# Nanobody variants against a Burkholderiales BMC domain-containing protein

Target, a BMC domain-containing protein from Burkholderiales: MADNAYGFLEVKGLVTAVVAADAMVKSAYVRLQAQIQTDPGLITLVVAGDIGACSAAVEAGRTAALGVGEVLSDRVMGRPDPGIDLFF

Starting nanobody, numbered sequentially rather than by an antibody scheme: EVQLVESGGGLVQPGGSLTLSCAASGFPISGAFLAWYRQAPGKKRELVAFISLSGSTKYMDSVKGRFTISRDNAKNSVYLQMNSLRAEDTAVYYCAALSLDLQRISWGQGTLVTVSS

Computed backbone of the complex, before any changes:
């Protein structure tokens, strides 16, 4: 059961990010890999797990985030080349 | 073949300006996180500027207000406008892309920026 994917969810604001991250990690077997803050006050949440888990987590996180705020983007990516950690 | 090619580096006086360009081929940048990194001799590579999928940006503190990252999806290119350059900005600048569609990170070979009197 190795991580083979990443999930990305970009939301506005810290409160929305916390709500989304909580939903993501509770809904599927994923780890929160990174939180990237960008202007103006956006946060990209990055979770890692298998492809099905990342898809489920992003869907749950998006749903939770929309209940309290804005979602700007969501994507799922299969296992990338080595070195992706240097990018985060 | 996936490729990032930087250009625009050179020698410039303190207070001067340069525009770095990074042309991507083999994948669309519209599905990628894009960034500029730099590495001075004997230092660790450091994030200079980042642009998200939605177009939001992040800058290291020392370049805020002086540097601007942008992208042009139609030209498949990312840019770094560098103004008010200082000696400490001297480094090799690398363009990086995390392509979500290709599931890979790509790096350019770097372009040298030297800021000196």
């Amino acid at each position: 059961m190795a991580d083979n994917a990443y999930g990305f969810l970009e939301v506005k604001g810290l409160v929305t990010a916390v709500v989304a991250a909580d939903a993501m990690v509770k809904s599927a077997y994923v780890r929160l890999q990174a939180q990237i803050q960008t202007d103006p006050g956006l946060i990209t949440l990055v979770v890692a797990g298998d492809i099905g888990a990342c898809s489920a987590a992003v869907e749950a996180g998006r749903t939770a985030a929309l209940g309290v705020g804005e979602v700007l983007s969501d994507r799922v990516m299969g296992r990338p080349d080595p070195g992706i950690d240097l990018f985060f | 073949e996936v490729q990032l090619v930087e250009s625009g580096g050179g020698l410039v006086q303190p207070g001067g300006s340069l525009t770095l360009s990074c042309a991507a081929s083999g994948f669309p940048i519209s599905g990628a996180f894009l960034a500029w990194y730099r590495q001075a001799p004997g230092k660790k590579r450091e994030l200079v500027a980042f642009i998200s999928l939605s177009g939001s940006t992040k800058y290291m503190d020392s370049v805020k207000g002086r540097f601007t990252i942008s992208r042009d999806n139609a030209k498949n290119s990312v840019y770094l406008q560098m103004n008010s350059l200082r000696a400490e900005d001297t480094a090799v600048y690398y363009c990086a892309a995390l392509s979500l569609d290709l599931q890979r990170i790509s790096w350019g070979q770097g372009t040298l920026v030297t800021v000196s009197s």

All structures and binding changes are computed rather than measured, and reflect how a structure prediction model rates each variant's interface.

## 1. S54Y + L100G

The starting nanobody, the first working design, cannot be reliably placed on the target, so its Ser54 (CDR2) and Leu100 (CDR3) have no assignable contacts. Editing both is predicted to diminish binding. The variant's placement is also uncertain, leaving the result unexplained.

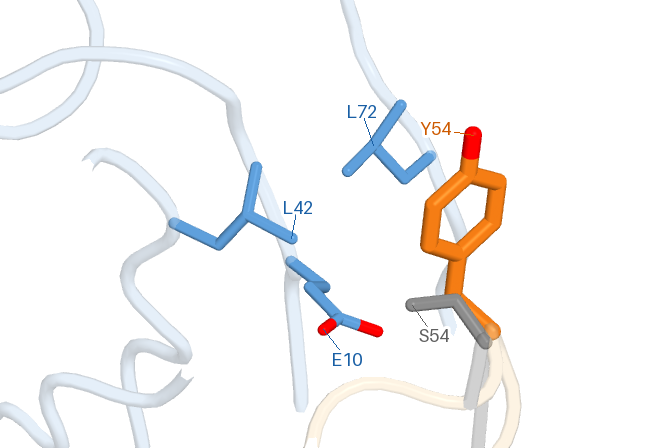
S54Y, with the old side chain in gray, the new one in orange, and target Glu10, Leu42 and Leu72 in blue. In every panel, a dashed line is a polar contact in that particular model; some don't hold up in repeat predictions, and the text doesn't count them.

## 2. R104L

Leucine replaces CDR3 Arg104, whose partners are unresolved. Predicted binding diminishes. A positive charge is gone, but no dependable structure shows whether that is the cause.

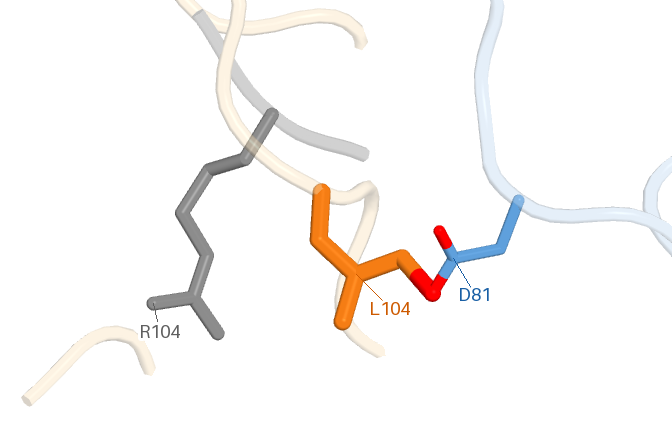
R104L beside target Asp81, with the old binder laid onto the new pose.

## 3. L53S + Q103L

CDR2 Leu53 becomes polar and CDR3 Gln103 hydrophobic; neither has established contacts. The pair is expected to diminish binding. With the complex still ill defined, the cause remains open.

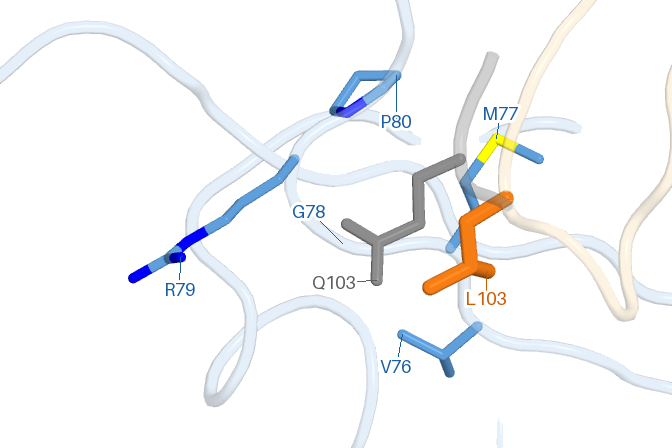
Q103L alongside the target stretch from Val76 to Pro80.

## 4. F50V + L100H

Valine replaces CDR2 Phe50 and histidine replaces CDR3 Leu100, both in unresolved surroundings. Modelled binding is diminished. Both edits remove hydrophobic surface, though no trustworthy contacts link this to the result.

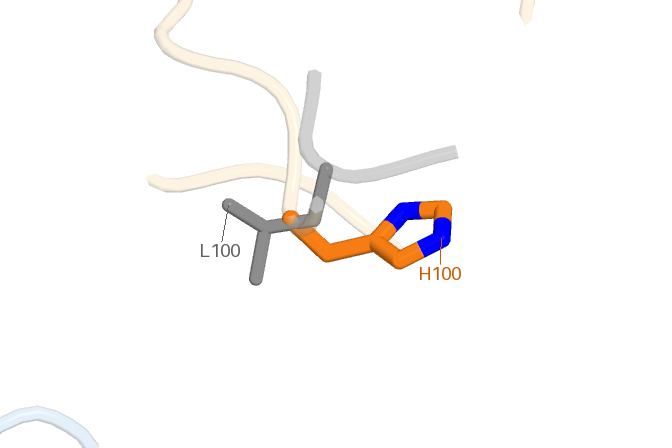
L100H, with the old binder laid onto the new pose and no target residue close enough to draw.

## 5. S54W + S56H

CDR2 Ser54 and Ser56, neither with defined partners, acquire aromatic rings. This is predicted to diminish binding. Crowding is possible, but the placement is too uncertain to tell.

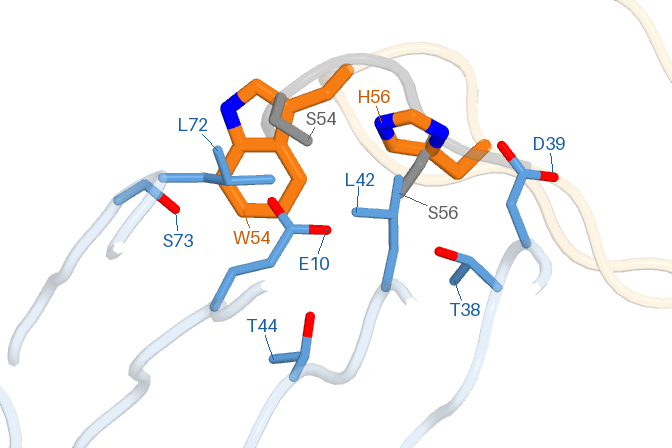
S54W + S56H among target Glu10, Thr38, Asp39, Leu42 and Leu72.

## 6. L100P

Proline replaces CDR3 Leu100, whose contacts are undetermined. The edit is predicted to boost binding greatly, and this variant becomes the working design.

The nanobody now adopts a well-defined position, with its Pro100 against target Phe8, Arg75 and Met77, all on strands. Proline restricts the backbone and offers a compact nonpolar ring, so it may hold CDR3 in a shape that fits this surface.

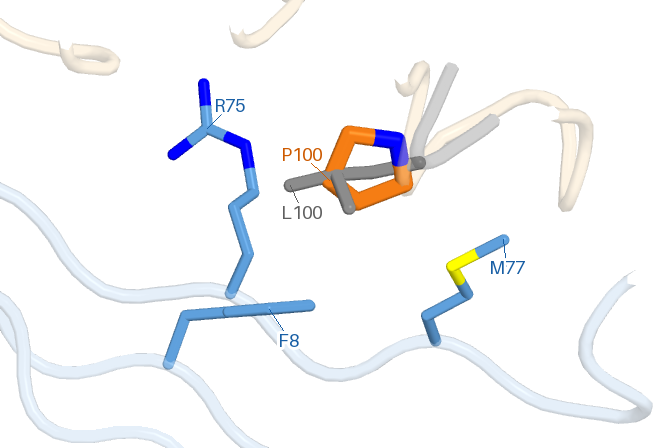
L100P with target Phe8, Arg75 and Met77.

## 7. L53Q

CDR2 Leu53, which rests against target Ser73 and Arg75, becomes glutamine. Predicted binding diminishes sharply, and the nanobody can no longer be placed reliably. Leucine probably covers the nonpolar stem of target Arg75 better than a polar side chain can.

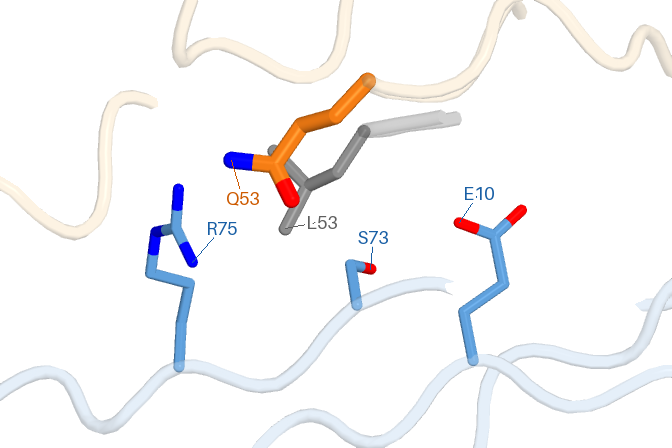
L53Q near target Glu10, Ser73 and Arg75.

## 8. T57H

Histidine replaces CDR2 Thr57, whose backbone hydrogen-bonds to that of target Asp39. Computed binding is essentially unchanged, and the working design keeps threonine. The bond persists, and binder Ile105 gains contact with target Gly83. An interaction between main chains plausibly depends little on the side chain.

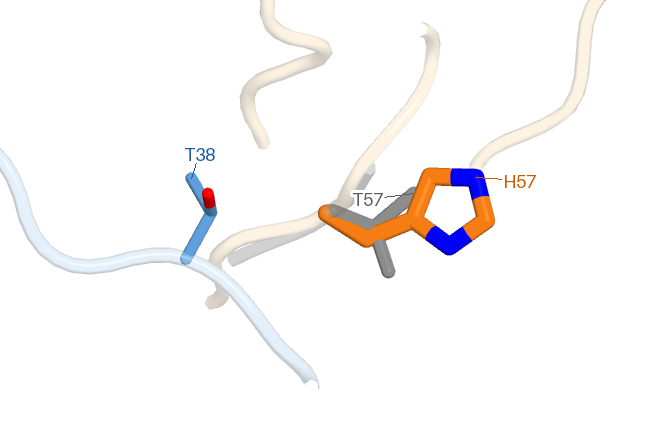
T57H beside target Thr38.

## 9. S52N + L53Y

In CDR2, Ser52 hydrogen-bonds to target Glu10, while Leu53 lies against target Ser73 and Arg75. Enlarging both is predicted to diminish binding severely. No dependable arrangement of the complex remains. The loop may fit too closely here for extra bulk, although either edit could be responsible.

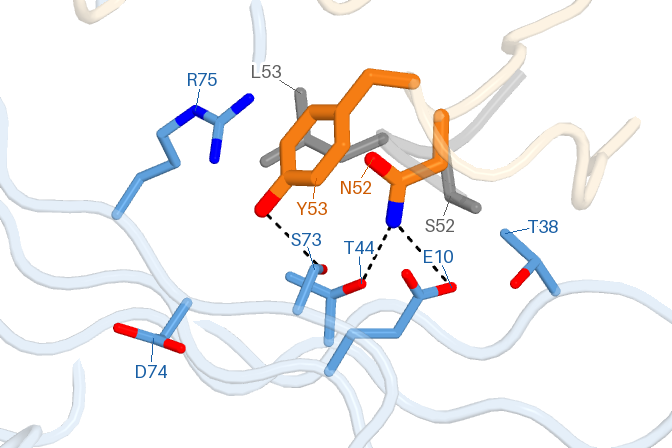
S52N + L53Y amid target Glu10, Thr38, Thr44, Ser73 and Arg75.

## 10. Q103G

This edit removes the side chain of CDR3 Gln103, a residue that touches target Gly78. Predicted binding holds about level, so the working design stays as it is. Binder Gly103 instead forms a main-chain hydrogen bond with the backbone of target Asp81, perhaps offsetting the lost packing.

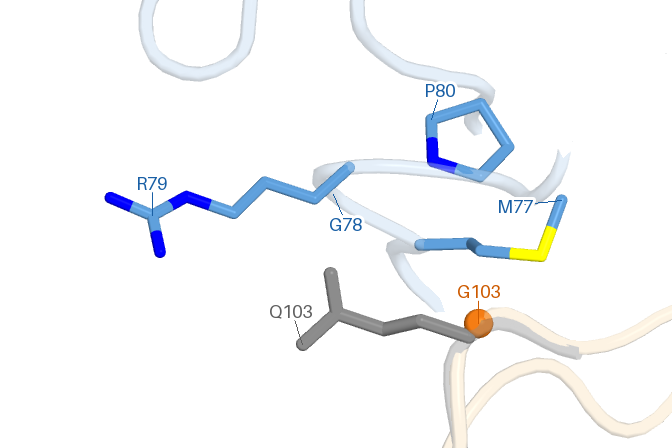
Q103G alongside target Met77, Gly78, Arg79 and Pro80.

## 11. L98I + P100I

Two CDR3 residues become isoleucine: Leu98, which nestles among target Met77, Ile84, Phe87 and Phe88, and Pro100, which meets target Phe8, Arg75 and Met77. Modelled binding is greatly diminished.

Binder Ile98 keeps those partners, but Ile100 loses target Met77. Elsewhere, binder Tyr37 loses its hydrogen bond to the target Phe87 backbone, and binder Leu53 and Lys58 part from target Arg75 and Thr38, respectively. These scattered losses suggest that added β-branching, the loss of proline, or both alter how the nanobody sits.

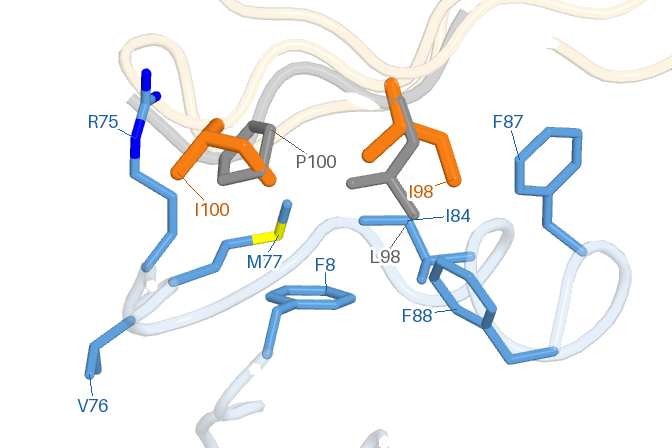
L98I + P100I with target Phe8, Arg75, Met77, Ile84, Phe87 and Phe88.

## 12. A96I + L98I

Isoleucine replaces CDR3 Ala96, which touches target Phe87, and CDR3 Leu98 in the adjoining hydrophobic patch. The combination is expected to diminish binding markedly.

Both new residues contact target Leu86, but binder Ile98 lacks leucine's contacts with target Ile84 and Phe88. Binder Phe33, Gln103 and Ile105 also lose packing. The patch seems to need a particular shape as well as hydrophobicity, though L98I is never tested alone.

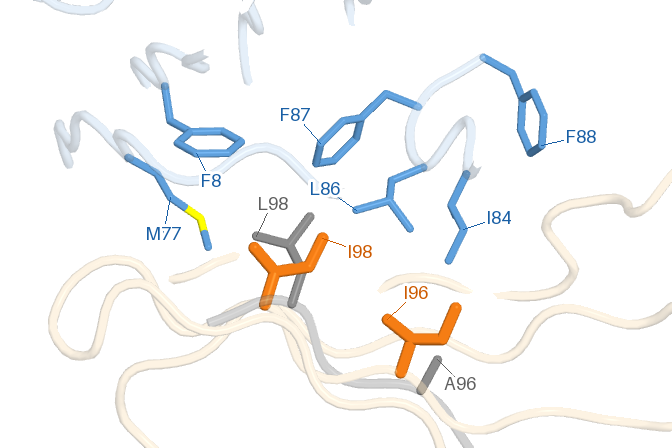
A96I + L98I among target Met77, Ile84, Leu86, Phe87 and Phe88.

## 13. F33Y + S54M

CDR1 Phe33 contacts target Phe8, Thr44 and Phe87. CDR2 Ser54 touches target Leu72 and hydrogen-bonds to target Glu10 through both backbone and side chain. With the two edited, predicted binding diminishes steeply.

Binder Tyr33 loses target Phe87, while binder Met54 lies against target Glu10 and Leu72 without either hydrogen bond. A hydroxyl in a nonpolar site, excess bulk beside the glutamate, or both could account for the result.

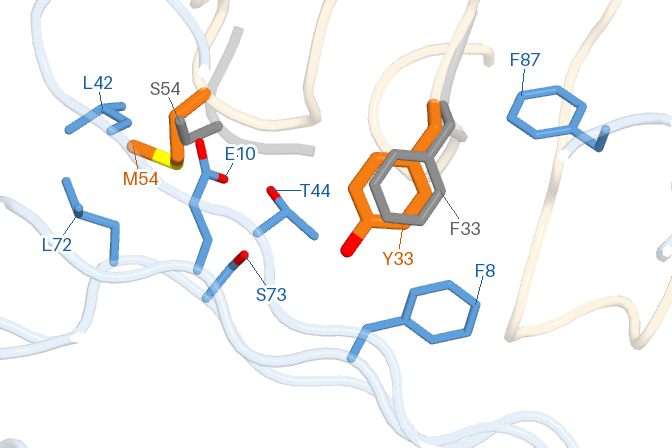
F33Y + S54M with target Phe8, Glu10, Thr44, Leu72 and Phe87.

## 14. D101T

Threonine replaces CDR3 Asp101, the salt-bridge partner of target Arg75. The edit is predicted to diminish binding. Binder Thr101 finds no lasting contact, and a new hydrogen bond from binder Gln103 to the target Gly78 backbone apparently fails to compensate. The lost charge pair is the likeliest cause.

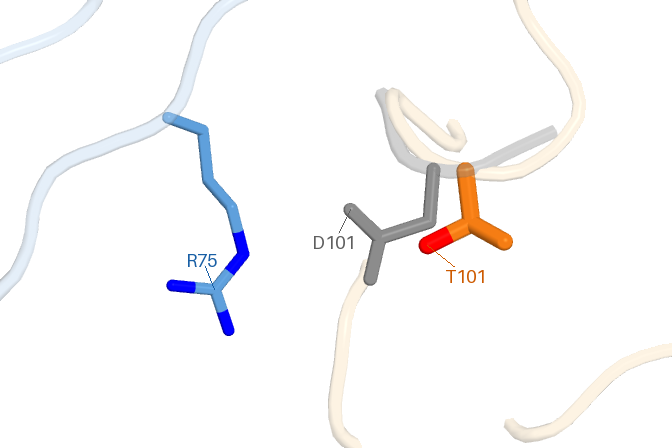
D101T beside target Arg75.

## 15. Q103G + I105L

In CDR3, Gln103 touches target Gly78, and Ile105 rests on target Asp81, Ile84 and Phe87. Together the edits are predicted to boost binding, and both enter the working design.

Binder Gly103 bonds backbone to backbone with target Asp81, which also gains a salt bridge from binder Arg104. Binder Leu105 settles on target Ile84, while binder Ala96 loses target Phe87. Because Q103G alone is about neutral, the gain appears to need Leu105, which may work with the flexible glycine to align the charges.

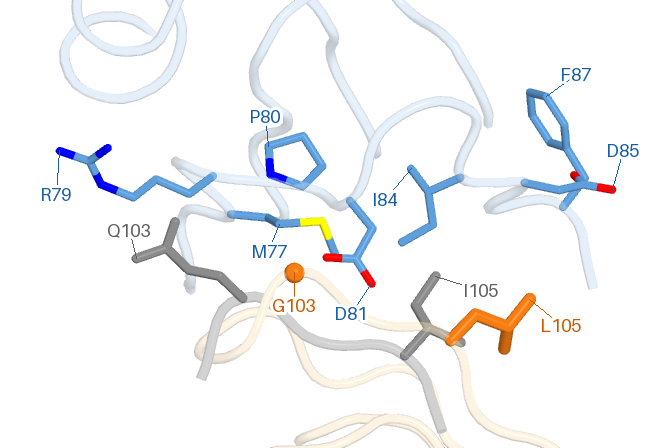
Q103G + I105L near target Pro80, Asp81, Ile84 and Phe87.

## 16. S56R + R104E

CDR2 Ser56 hydrogen-bonds to target Glu10 and Thr38 and touches target Leu42; CDR3 Arg104 pairs with target Asp81. Computed binding diminishes greatly when both are replaced.

Binder Arg56 lies along target Asp39, Pro40 and Leu42 without serine's hydrogen bonds. Binder Glu104 has no stable partner, and neighboring Gly103 loses its bond to target Asp81. Repulsion from that aspartate is plausible, but added bulk in CDR2 may contribute too.

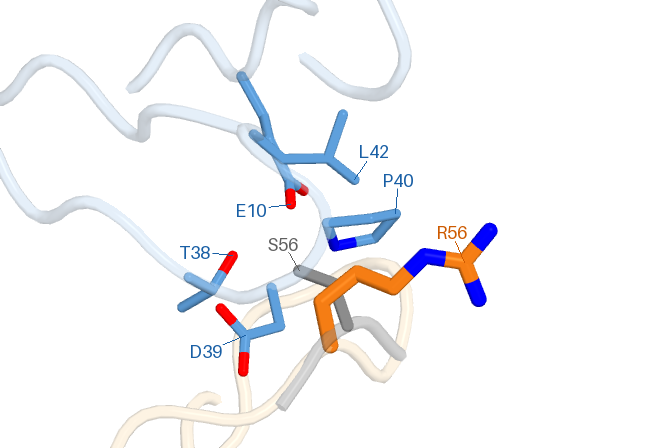
S56R with target Glu10, Thr38, Asp39, Pro40 and Leu42.

## 17. T57M + P100W

Methionine replaces binder Thr57, backbone-bonded to target Asp39, and tryptophan replaces binder Pro100, seated on target Phe8, Arg75 and Met77. The variant is expected to show diminished binding.

Binder Met57 keeps the bond, and Trp100 adds target Tyr6, Gly7 and Val76 to proline's partners. However, binder Ser54 loses its backbone hydrogen bond to target Glu10. Since position 57 tolerates histidine, P100W is the likelier, though unproven, cause: broader contact may not make up for proline's shape.

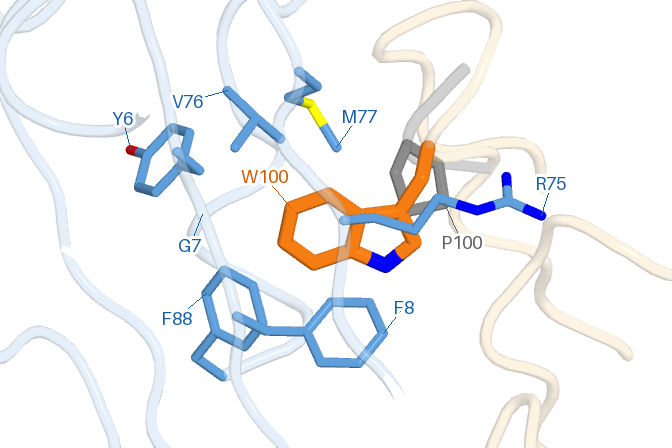
P100W among target Tyr6, Gly7, Phe8, Arg75, Val76 and Met77.

## 18. S54A + S56G

CDR2 Ser54 and Ser56 both hydrogen-bond to target Glu10. The first also touches target Leu72, and the second engages target Thr38 and Leu42. Trimming both is predicted to boost binding, and the working design takes on the pair.

Binder Ala54 retains the backbone bond to target Glu10 and sits against it and Leu72, whereas binder Gly56 only grazes the target. Binder Ala96 regains target Phe87, and binder Lys58 leaves target Thr38. Smaller residues may seat the loop well enough to outweigh the lost hydroxyl bonds, but the edits' contributions cannot be separated.

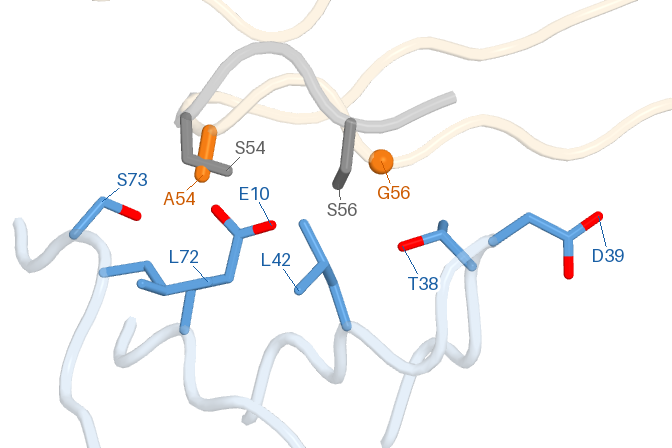
S54A + S56G near target Glu10, Thr38, Asp39, Leu42 and Leu72.

## 19. F50T + D101G

CDR2 Phe50 lies against target Thr38, Phe87 and Phe88, and CDR3 Asp101 pairs with target Arg75. Replacing both strongly diminishes predicted binding.

Binder Thr50 merely brushes target Phe87, binder Gly101 has no persistent contact, and binder Phe33, Tyr37 and Leu98 each lose some packing. Losing the salt bridge probably hurts, as with D101T, and removing the aromatic ring may also loosen the hydrophobic cluster.

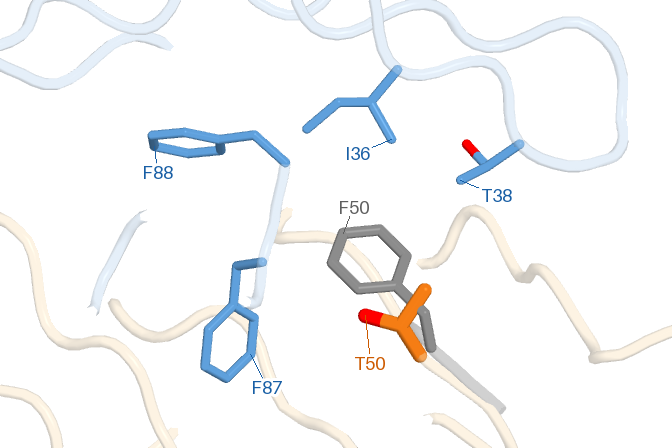
F50T with target Ile36, Thr38, Phe87 and Phe88.

## The final design and what the predictions favor

Variant 18 ranks highest. It carries S54A + S56G + L100P + Q103G + I105L, which together are predicted to boost binding greatly over the start and give a confidently modelled interface.

Final sequence: EVQLVESGGGLVQPGGSLTLSCAASGFPISGAFLAWYRQAPGKKRELVAFISLAGGTKYMDSVKGRFTISRDNAKNSVYLQMNSLRAEDTAVYYCAALSPDLGRLSWGQGTLVTVSS

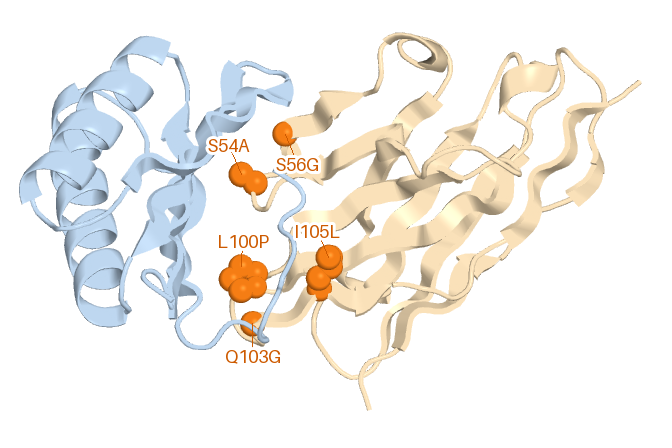
The whole final complex, with the target in pale blue, the binder in pale orange, and side chains that differ from the start as orange spheres.

The predictions favor a closely fitted hydrophobic cluster around the target's C-terminal loop. Binder Phe33, Phe50 and Leu98 engage target Phe87 and Phe88, supported at Phe87 by binder Ala35, Tyr37, Ala96 and Leu105, the last also covering target Ile84. On the target's strands, binder Pro100 against target Phe8, Arg75 and Met77 gives the clearest predicted gain from a single edit.

Around this core, the models favor complementary charges, with binder Asp101 facing target Arg75 and binder Arg104 facing target Asp81. In CDR2 they prefer leucine at 53 and small residues near target Glu10: serine at 52, alanine at 54 and glycine at 56. Binder positions 57 and 103 bond through their backbones and tolerate some substitution, with Gly103 favored alongside Leu105.

The predictions argue most directly against a polar residue at binder position 53 and against removing the acid at 101. Combined edits also caution against bulk at 52, 54 or 56, tyrosine at 33, smaller residues at 50, isoleucine at 96 or 98, replacing Pro100, and reversing the charge at 104. On this target, modelled binding benefits more from compact fit and matched charges than from larger side chains.